# Editing a nanobody against a phage head-tail adaptor

The target was a phage head-tail adaptor from a marine sediment metagenome.

Target sequence: MGISTRFLNRDVEVKRLTYSGTPKKGVFGVVATFKGYLRPLTEVQASANGFQFGQGFSLLADESADIKESDEITIEGKKYKVQGVANHDRGGLQHKRAILSLPEKQ

Starting nanobody, numbered sequentially along the chain: QVQLVESGGGLVQAGGSLRLSCAASRSISAGDDVGWYRQAPGKQRELVADIDGGGSTLYADSVKGRFTIARDNAKNTAYLQMNSLKPEDTAVYYCNAARFGPGLTELWGQGTQVTVSS

This is the structural model for those sequences.
Amino acid sequence: MGISTRFLNRDVEVKRLTYSGTPKKGVFGVVATFKGYLRPLTEVQASANGFQFGQGFSLLADESADIKESDEITIEGKKYKVQGVANHDRGGLQHKRAILSLPEKQ
Amino acid sequence: QVQLVESGGGLVQAGGSLRLSCAASRSISAGDDVGWYRQAPGKQRELVADIDGGGSTLYADSVKGRFTIARDNAKNTAYLQMNSLKPEDTAVYYCNAARFGPGLTELWGQGTQVTVSS
């Protein structure tokens, strides 16, 4: 058995603004769902990214997860903004890691 | 240009032990998560163990109690102590460092082969 289901045990829903049609229109909606592992950033990590402590998270997911910077993520009813996604282009031997933030006021 | 170099892999009998090392060309800091991943032929890469800058560790269920991840920031090195090795632990083991700020940068090593004979 590969990565424990306990690691990737959160259901993750991704929403994104996409453009389609003629003429092109922006549509904000669900583009992906997948399993992920959510871990709070340490105080040092949050500070390095300009977040208050407790407002930053990392997400670990399979390499096939469709997640991009600026996406809206929902995990267990909470919404997060994707602040960045790791470069993972080395030989296809990787998973995805992302930095998420909670909105300060929603 | 930053590189991670794994060492310590090899052939070992079941029940044996190995210690993998991952050396970084620049410092590993409290803002870095360091991890070990493995990939067996024909399988997806899987997380084995991860340690954050505060020392919080994470282990795959399949290795919990047998493997221990540690880091020595003064030596820019992370370690994976692998005890009670089993044939199913056979894989290429990769070191990963994820730096959180500003932005997110990941570094990967080229991998080291671990082969556990029955």
């Amino acid at each position: 058995m590969g990565i424990s289901t306990r690691f990737l045990n959160r259901d993750v829903e991704v929403k994104r603004l996409t453009y389609s049609g003629t003429p092109k229109k922006g549509v904000f909606g669900v583009v992906a769902t997948f399993k992920g592992y959510l871990r709070p950033l340490t105080e040092v990590q949050a500070s390095a990214n300009g977040f208050q402590f407790g407002q930053g998270f990392s997400l670990l997911a399979d390499e096939s997860a469709d997640i991009k910077e600026s996406d809206e993520i929902t995990i267990e009813g909470k919404k997060y903004k994707v602040q960045g996604v790791a470069n993972h282009d080395r030989g296809g031997l990787q998973h995805k890691r992302a930095i998420l933030s909670l909105p300060e006021k929603q | 240009q930053v590189q991670l170099v794994e060492s310590g892999g090899g052939l070992v009998q079941a029940g044996g032990s190995l210690r993998l090392s991952c050396a970084a060309s620049r410092s590993i800091s409290a803002g870095d998560d360091v991890g070990w991943y493995r990939q067996a032929p024909g399988k997806q890469r899987e997380l084995v163990a991860d340690i954050d800058g505060g020392g919080s560790t994470l282990y795959a269920d399949s290795v919990k109690g047998r493997f221990t991840i540690a880091r020595d920031n003064a030596k820019n090195t992370a370690y994976l102590q692998m005890n009670s090795l089993k044939p199913e632990d056979t894989a290429v083991y990769y070191c990963n460092a994820a730096r959180f700020g500003p932005g997110l940068t990941e570094l990967w090593g080229q991998g080291t082969q671990v082969t556990v004979s029955s």

All structures and binding outcomes here were computed, and none was measured.

Variant 1. The nanobody's Leu58 to Glu was paired with Pro102 to Phe. Leu58, in CDR2, lay against the target's Phe7 and Tyr37, while Pro102, in CDR3, only grazed the target's Ala48 and Asn49. Predicted binding was weaker than for the starting design, which was kept. The variant could not be placed reliably on the target, so either the new charge or the bulky ring may have been responsible.

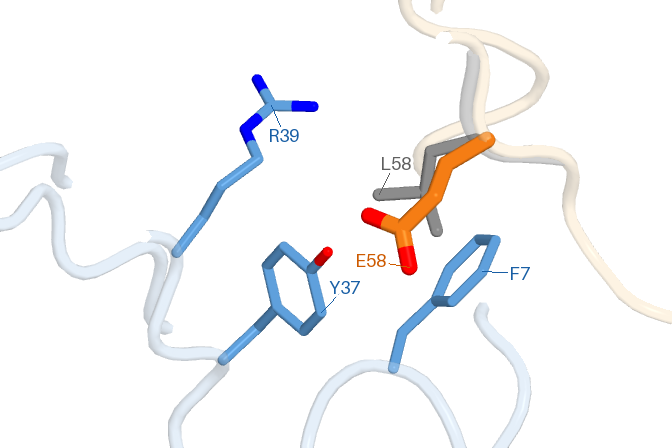
Leu58 to Glu, laid onto the earlier design's pose near the target's Phe7, Tyr37 and Arg39, with the old side chain gray, the new one orange and target residues blue. Dashes in these pictures mark polar contacts in a single prediction; some don't hold up in repeat predictions, and the text doesn't count them.

Variant 2. Two CDR3 edits came together, Phe100 to His and Gly101 to Leu. Phe100 nestled among the target's Leu41, Gln45, Ser58, Arg97 and Ile99, with a backbone hydrogen bond to Asn49, and Gly101 brushed Ala48 and Asn49. The pair weakened predicted binding and was dropped. No dependable pose emerged. A more polar ring may have suited the partly greasy pocket less well, or the loop may have missed glycine's flexibility.

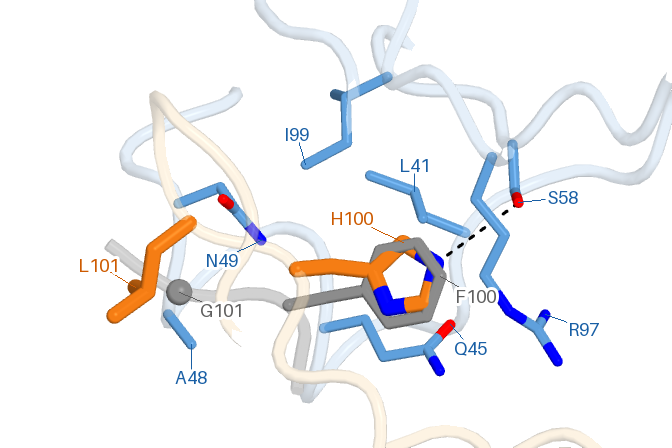
Phe100 to His and Gly101 to Leu, with target residues including Leu41, Asn49, Arg97 and Ile99.

Variant 3. Phe100 to Trp was made alone, enlarging the nanobody ring that sat between the target's Leu41, Arg97 and Ile99. Predicted binding came out weaker, so the starting design stood. The pose was uncertain, and one possibility is that the larger ring did not fit with the rest of the nanobody as it then was.

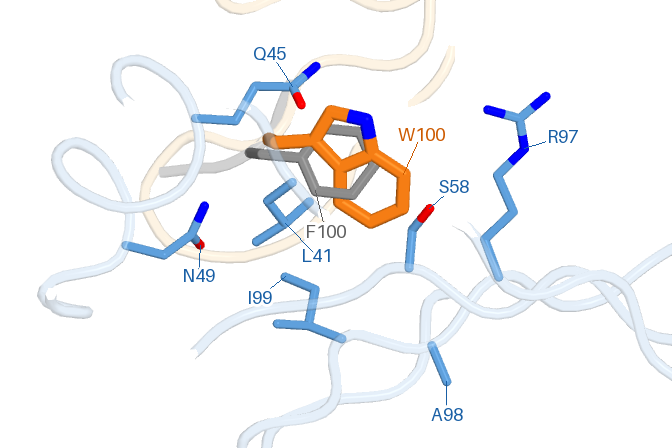
Phe100 to Trp among target residues including Leu41, Gln45, Arg97 and Ile99.

Variant 4. Asp52 to Arg reversed the charge of a CDR2 residue that rested on the target's Thr42. Predicted binding was essentially unchanged, and the edit was not kept. The arginine reached the target's Arg39 as well as Thr42, and hydrogen-bonded to Gln45 and the backbone of Pro40. Repulsion from the similarly charged Arg39 may have offset those gains.

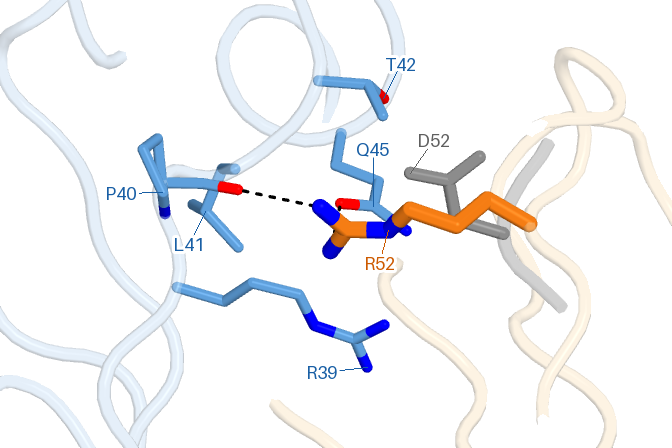
Asp52 to Arg beside the target's Arg39, Pro40, Thr42 and Gln45.

Variant 5. The edits were Leu58 to Ile and Leu104 to Ile. Leu58 touched the target's Phe7 and Tyr37, and Leu104, in CDR3, lay on the target's Ala86 and Arg97. Predicted binding was stronger, and this became the best design so far. Ile58 met the target's Phe7 and Arg39, while Ile104 kept the old contacts and added Ala98 and Ile99. The nanobody's Ser56 also gained a backbone hydrogen bond to the target's Arg39. Isoleucine branches close to the backbone and may have fitted the target's strands more snugly, though neither edit can be credited alone.

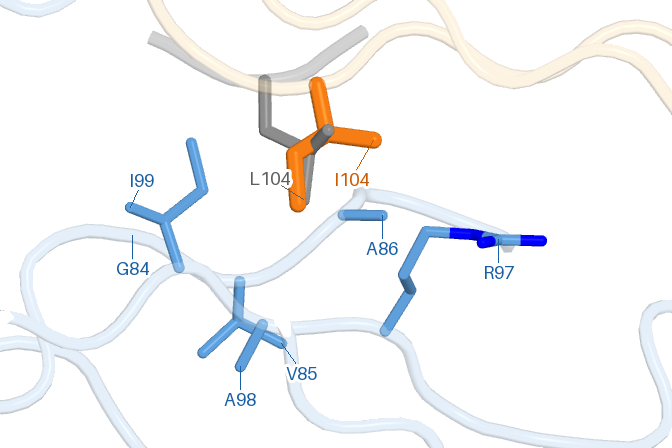
Leu104 to Ile against target residues including Ala86, Arg97, Ala98 and Ile99.

Variant 6. In CDR2, Asp50 to Gln accompanied Gly54 to Asp. Asp50 formed a salt bridge with the target's Arg39, and Gly54 lightly touched Thr42. With predicted binding about the same, variant 5 remained the best design so far. The pose shifted, with Gln50 hydrogen-bonding to the target's Arg97 and Asp54 settling on Thr42. A new salt bridge between the nanobody's Asp61 and the target's Arg6 may have helped make up for the lost one.

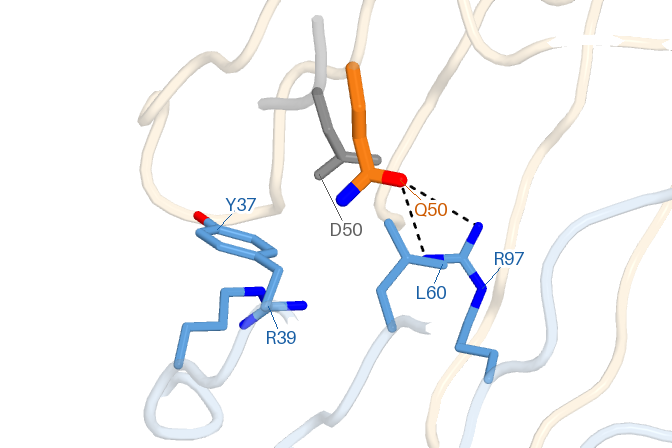
Asp50 to Gln near the target's Tyr37, Arg39, Leu60 and Arg97.

Variant 7. Asp52 to Arg and Phe100 to Trp were combined on variant 5. There Asp52 touched the target's Arg39 and Thr42, and Phe100 filled the pocket lined by Leu41, Gln45, Ser58, Arg97 and Ile99. Together they gave stronger predicted binding, and both were carried forward. Arg52 lay along the target's Arg39, Thr42 and Gln45, hydrogen-bonding to Ser58 and the Pro40 backbone. Trp100 rested on the target's Ser58 and Arg97, with a backbone hydrogen bond to Asn49. The nanobody also shifted, bringing its framework against the target's Ile3 and Ser4 while its Asp33 and Tyr37 lost their bonds to the target's Arg97. Neither edit had helped alone in the starting design, so the gain probably depended on their pairing, the new isoleucines, or both.

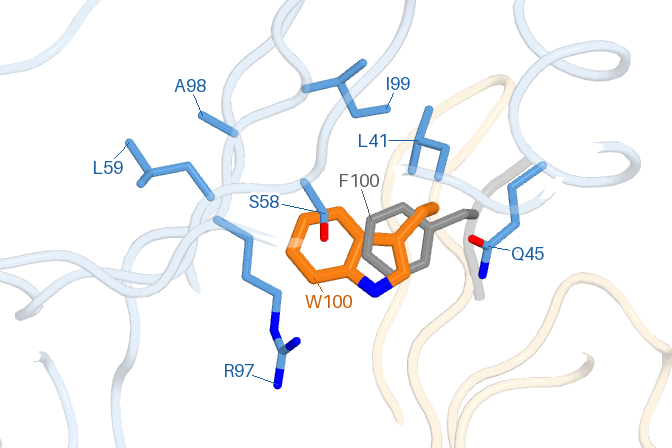
Phe100 to Trp with target residues including Gln45, Ser58, Arg97 and Ile99.

Variant 8. Gly101 to Lys and Pro102 to Ile altered neighbouring positions in CDR3. Gly101 skimmed the target's Ala48, Asn49 and Ile99, and Pro102 leaned on Ala48. Predicted binding strengthened, making this the best design so far. Lys101 remained peripheral, but Ile102 lay against the target's Asn49, Gln83 and Ile99 and made a backbone hydrogen bond to Asn49. The nanobody's Trp100 gained contact with the target's Gln45, while its Ser56 lost the backbone bond to Arg39. The contacts point toward Ile102, since replacing proline frees a backbone NH and allows a longer reach, but the edits were not separated.

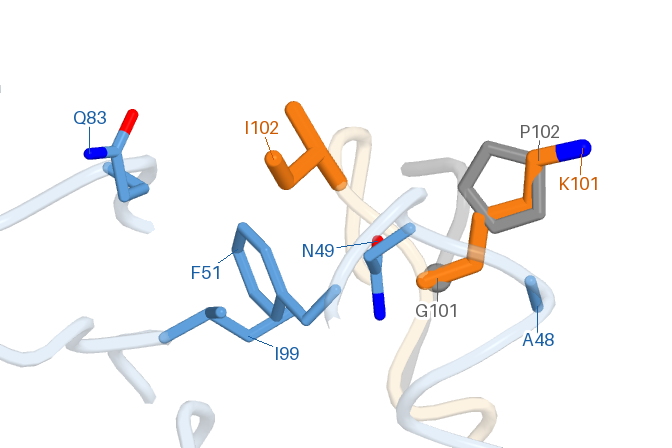
Pro102 to Ile and Gly101 to Lys near the target's Ala48, Asn49, Gln83 and Ile99.

Variant 9. Asp33 to Pro, in CDR1, came with Ser56 to Gln, in CDR2. Asp33 made a salt bridge with the target's Arg39 and a hydrogen bond to Gln45, and Ser56 also hydrogen-bonded to Arg39. Predicted binding was much weaker, and variant 8 stayed in place. The binding arrangement was unresolved. Proline cannot replace a carboxylate's bonds, and glutamine may have been too long to stand in for serine.

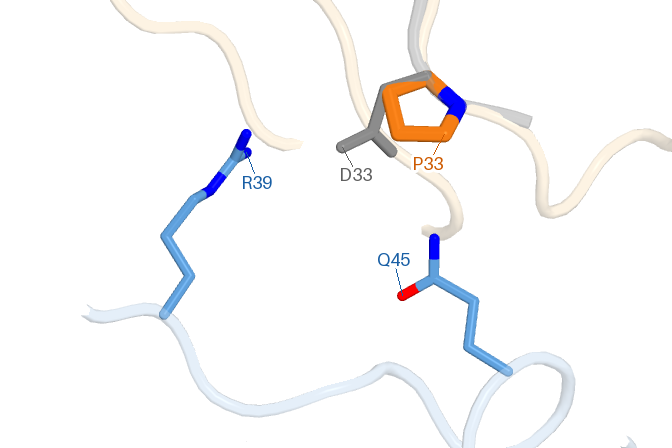
Asp33 to Pro, laid onto the earlier design's pose beside the target's Arg39 and Gln45.

Variant 10. Gly31 to Ala was paired with Arg52 to Lys. The backbone of Gly31, in CDR1, hydrogen-bonded to the target's Gln45, while Arg52 bonded to the target's Pro40 backbone and Ser58. The result was far weaker predicted binding, and both edits were discarded. No trustworthy pose was obtained. Lysine keeps the charge but lacks arginine's flat, multi-donor tip, which could explain the loss, although the alanine was not tested separately.

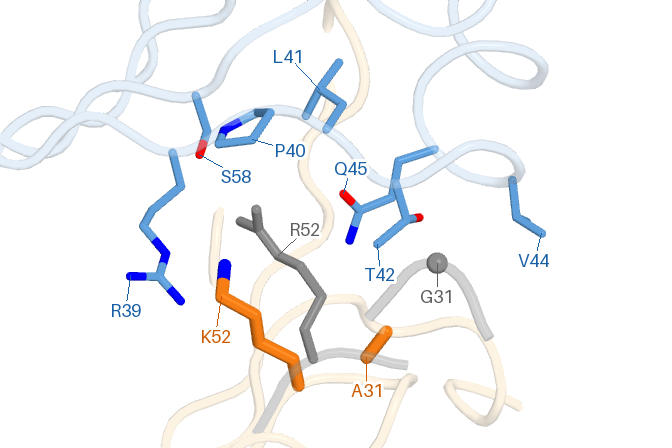
Arg52 to Lys and Gly31 to Ala with target residues including Arg39, Pro40, Gln45 and Ser58.

Variant 11. Asn96 to Glu replaced a residue at the base of CDR3 that hydrogen-bonded to the target's Arg97. Predicted binding weakened, and the edit was set aside. Glu96 did form a salt bridge with Arg97 and a hydrogen bond to the target's His95, but the nanobody's Ile104 lost contact with the target's Arg97 and Ala98. The added charge may have disturbed packing that was worth more than the new bonds.

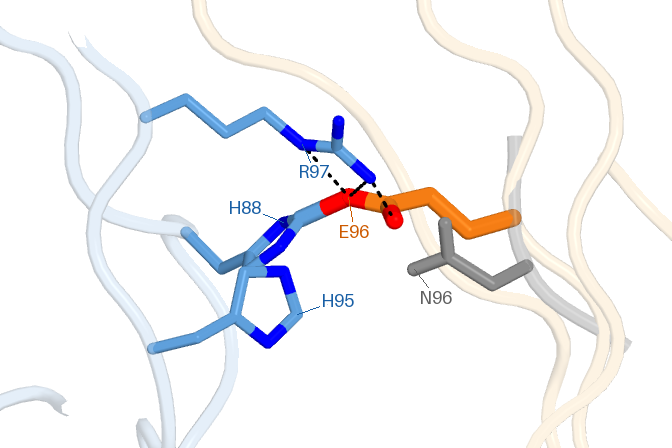
Asn96 to Glu near the target's His88, His95 and Arg97.

Variant 12. Lys101 to Ser and Ile104 to Ser shortened two CDR3 side chains. Lys101 made only glancing contact, whereas Ile104 covered the target's Val85, Ala86, Arg97, Ala98 and Ile99. Predicted binding became much weaker, leaving variant 8 the best design so far. The pose could not be trusted, but a small polar serine at 104 would plausibly leave that largely nonpolar patch uncovered.

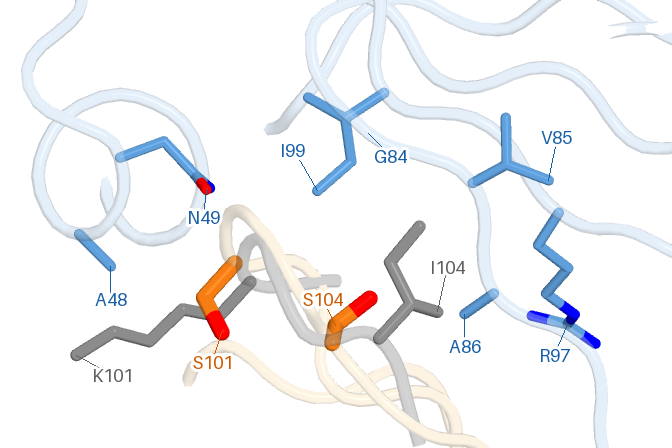
Ile104 to Ser and Lys101 to Ser with target residues including Asn49, Val85, Ala86 and Ile99.

Variant 13. The edits were Asp33 to Asn and Arg52 to His. Both old residues contacted the target's Arg39 and Gln45, and Arg52 also bonded to Pro40 and Ser58. Much weaker predicted binding ruled the pair out. No clear pose was found. Asparagine keeps aspartate's shape without its charge, and histidine lacks arginine's reach, so either could have undone this polar network.

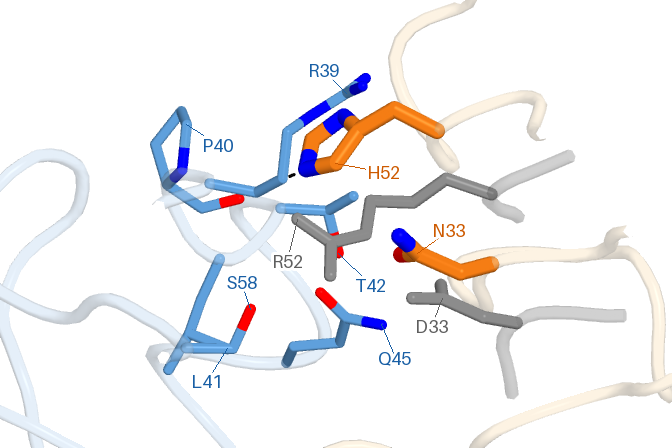
Arg52 to His and Asp33 to Asn with target residues including Arg39, Pro40, Gln45 and Ser58.

Variant 14. Asp33 to Gly and Asp50 to Glu changed both nanobody residues that formed salt bridges with the target's Arg39. Predicted binding was far weaker, and neither edit was kept. The nanobody's position was left in doubt. Since Asp50 had been replaced without loss in variant 6, removing Asp33 is the likelier cause, though the longer glutamate may also have fitted poorly.

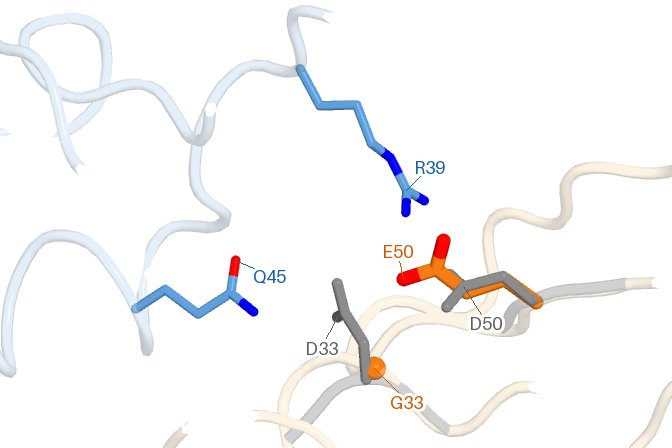
Asp50 to Glu and Asp33 to Gly, laid onto the earlier design's pose near the target's Arg39 and Gln45.

Variant 15. Ile102 to Trp and Ile104 to Tyr put aromatic rings into CDR3. Ile102 touched the target's Asn49, Gln83 and Ile99, and Ile104 lay across Val85, Ala86 and Arg97 through Ile99. This pair made predicted binding much weaker and was dropped. Without a reliable pose, crowding by one or both rings is only a reasonable guess.

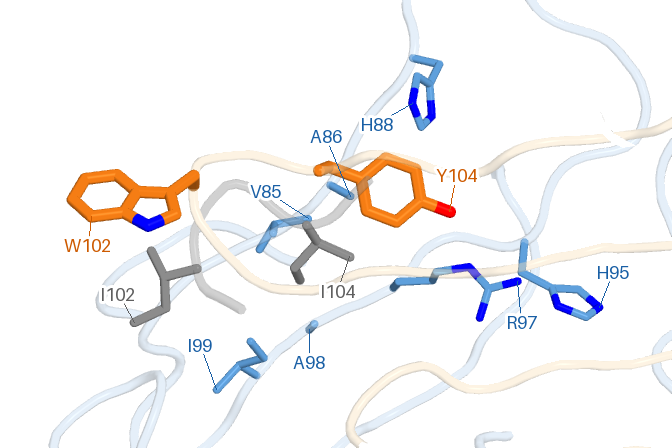
Ile104 to Tyr and Ile102 to Trp, laid onto the earlier design's pose near target residues including Val85, Ala86, Arg97 and Ile99.

Variant 16. Ile58 to Ala came with Asn96 to Asp. Ile58 rested on the target's Tyr37 and Arg39, and Asn96 hydrogen-bonded to Arg97. Predicted binding was much weaker, so variant 8 again stood. Ala58 touched the target's Phe7 instead, and Asp96 gained a salt bridge with Arg97 and a hydrogen bond to His88. Meanwhile the nanobody's Ile104 lost the target's Ala86, and its Arg52 lost the bond to the target's Ser58. As in variant 11, an acid at 96 coincided with poorer packing at 104, although the alanine may have contributed.

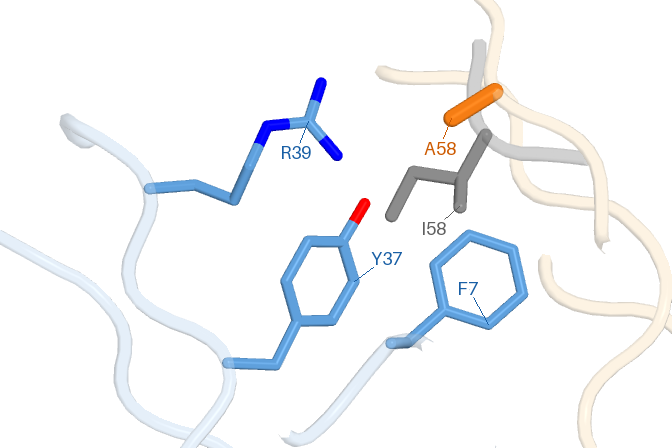
Ile58 to Ala beside the target's Phe7, Tyr37 and Arg39.

Variant 17. Ile58 to Glu was combined with Ala98 to Glu. Ile58 lay on the target's Tyr37 and Arg39, and Ala98, in CDR3, sat against the target's Arg97. The variant had far weaker predicted binding and was not kept. Its pose was unreliable. Although both acids were introduced near arginines, there may have been too little room for glutamate, particularly in place of a small alanine.

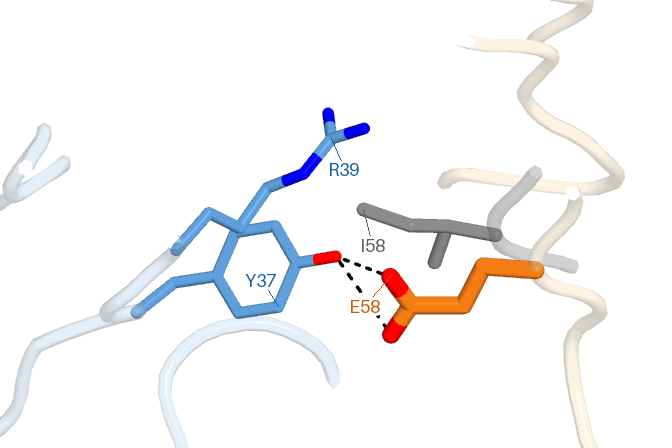
Ile58 to Glu near the target's Tyr37 and Arg39.

Variant 18. Gly31 to Leu added a side chain where CDR1 had only a backbone hydrogen bond to the target's Gln45. Predicted binding was stronger, and this replaced variant 8 as the best design so far. Leu31 kept the bond and lay against the target's Val44, Gln45 and Ala48, while the nanobody's Ala30 also reached Val44. The leucine probably helped by covering a nonpolar face of the target's helix. Room for leucine here also suggests that the lysine caused the loss in variant 10.

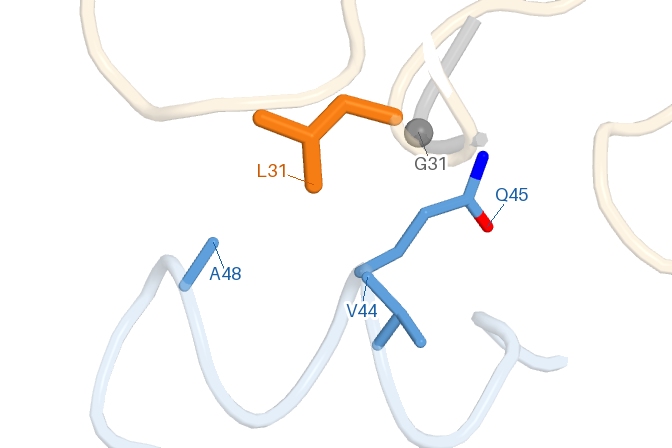
Gly31 to Leu against the target's Val44, Gln45 and Ala48.

Variant 19. Ile58 to Asp replaced the CDR2 side chain lying on the target's Tyr37 and Arg39. Predicted binding hardly changed, and Ile58 was retained. Asp58 touched the target's Phe7 and hydrogen-bonded to its Tyr37. The nanobody's Asp61 gained a salt bridge with the target's Arg6, while framework contacts with Ser4 were lost. These changes may have balanced out, and they suggest that position 58 need not be hydrophobic.

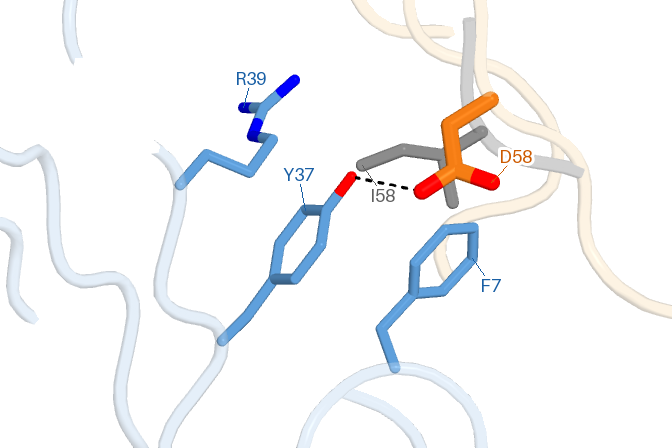
Ile58 to Asp beside the target's Phe7, Tyr37 and Arg39.

The best design overall was variant 18, with a confidently modelled interface and far stronger predicted binding than the start. It carried the new residues Leu31, Arg52, Ile58, Trp100, Lys101, Ile102 and Ile104.

Final sequence: QVQLVESGGGLVQAGGSLRLSCAASRSISALDDVGWYRQAPGKQRELVADIRGGGSTIYADSVKGRFTIARDNAKNTAYLQMNSLKPEDTAVYYCNAARWKIGITELWGQGTQVTVSS

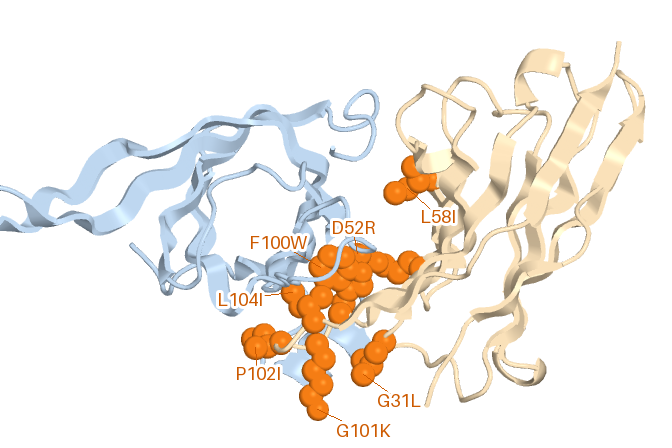
The whole final complex, with the target pale blue, the nanobody pale orange and side chains that differ from the start shown as orange spheres.

For this target, the predictions favor a nanobody that covers its nonpolar patches with aliphatic side chains: leucine at 31 on the target's Val44 and Ala48, and isoleucines at 102 and 104 around the target's Ile99 and Ala86. Position 100 suits a large aromatic ring against the target's Arg97 and Ile99, though tryptophan was favored only alongside Arg52 and the isoleucines at 58 and 104. The favored polar arrangement has the nanobody's Asp33 facing the target's Arg39 and Gln45, its Arg52 reaching the target's Pro40 and Ser58, and a neutral Asn96 beside the target's Arg97. The nanobody's Glu106 also pairs with that arginine, and its framework meets the target's N-terminus, but neither was edited. Positions 50 and 58 appear more tolerant.

The predictions argue against an acid at nanobody position 96, even when it forms a salt bridge. With less certainty, because the edits came in pairs, they also disfavor losing Asp33, replacing Arg52 with lysine or histidine, glutamate at 58 or 98, aromatic rings at 102 or 104, and serine at 104.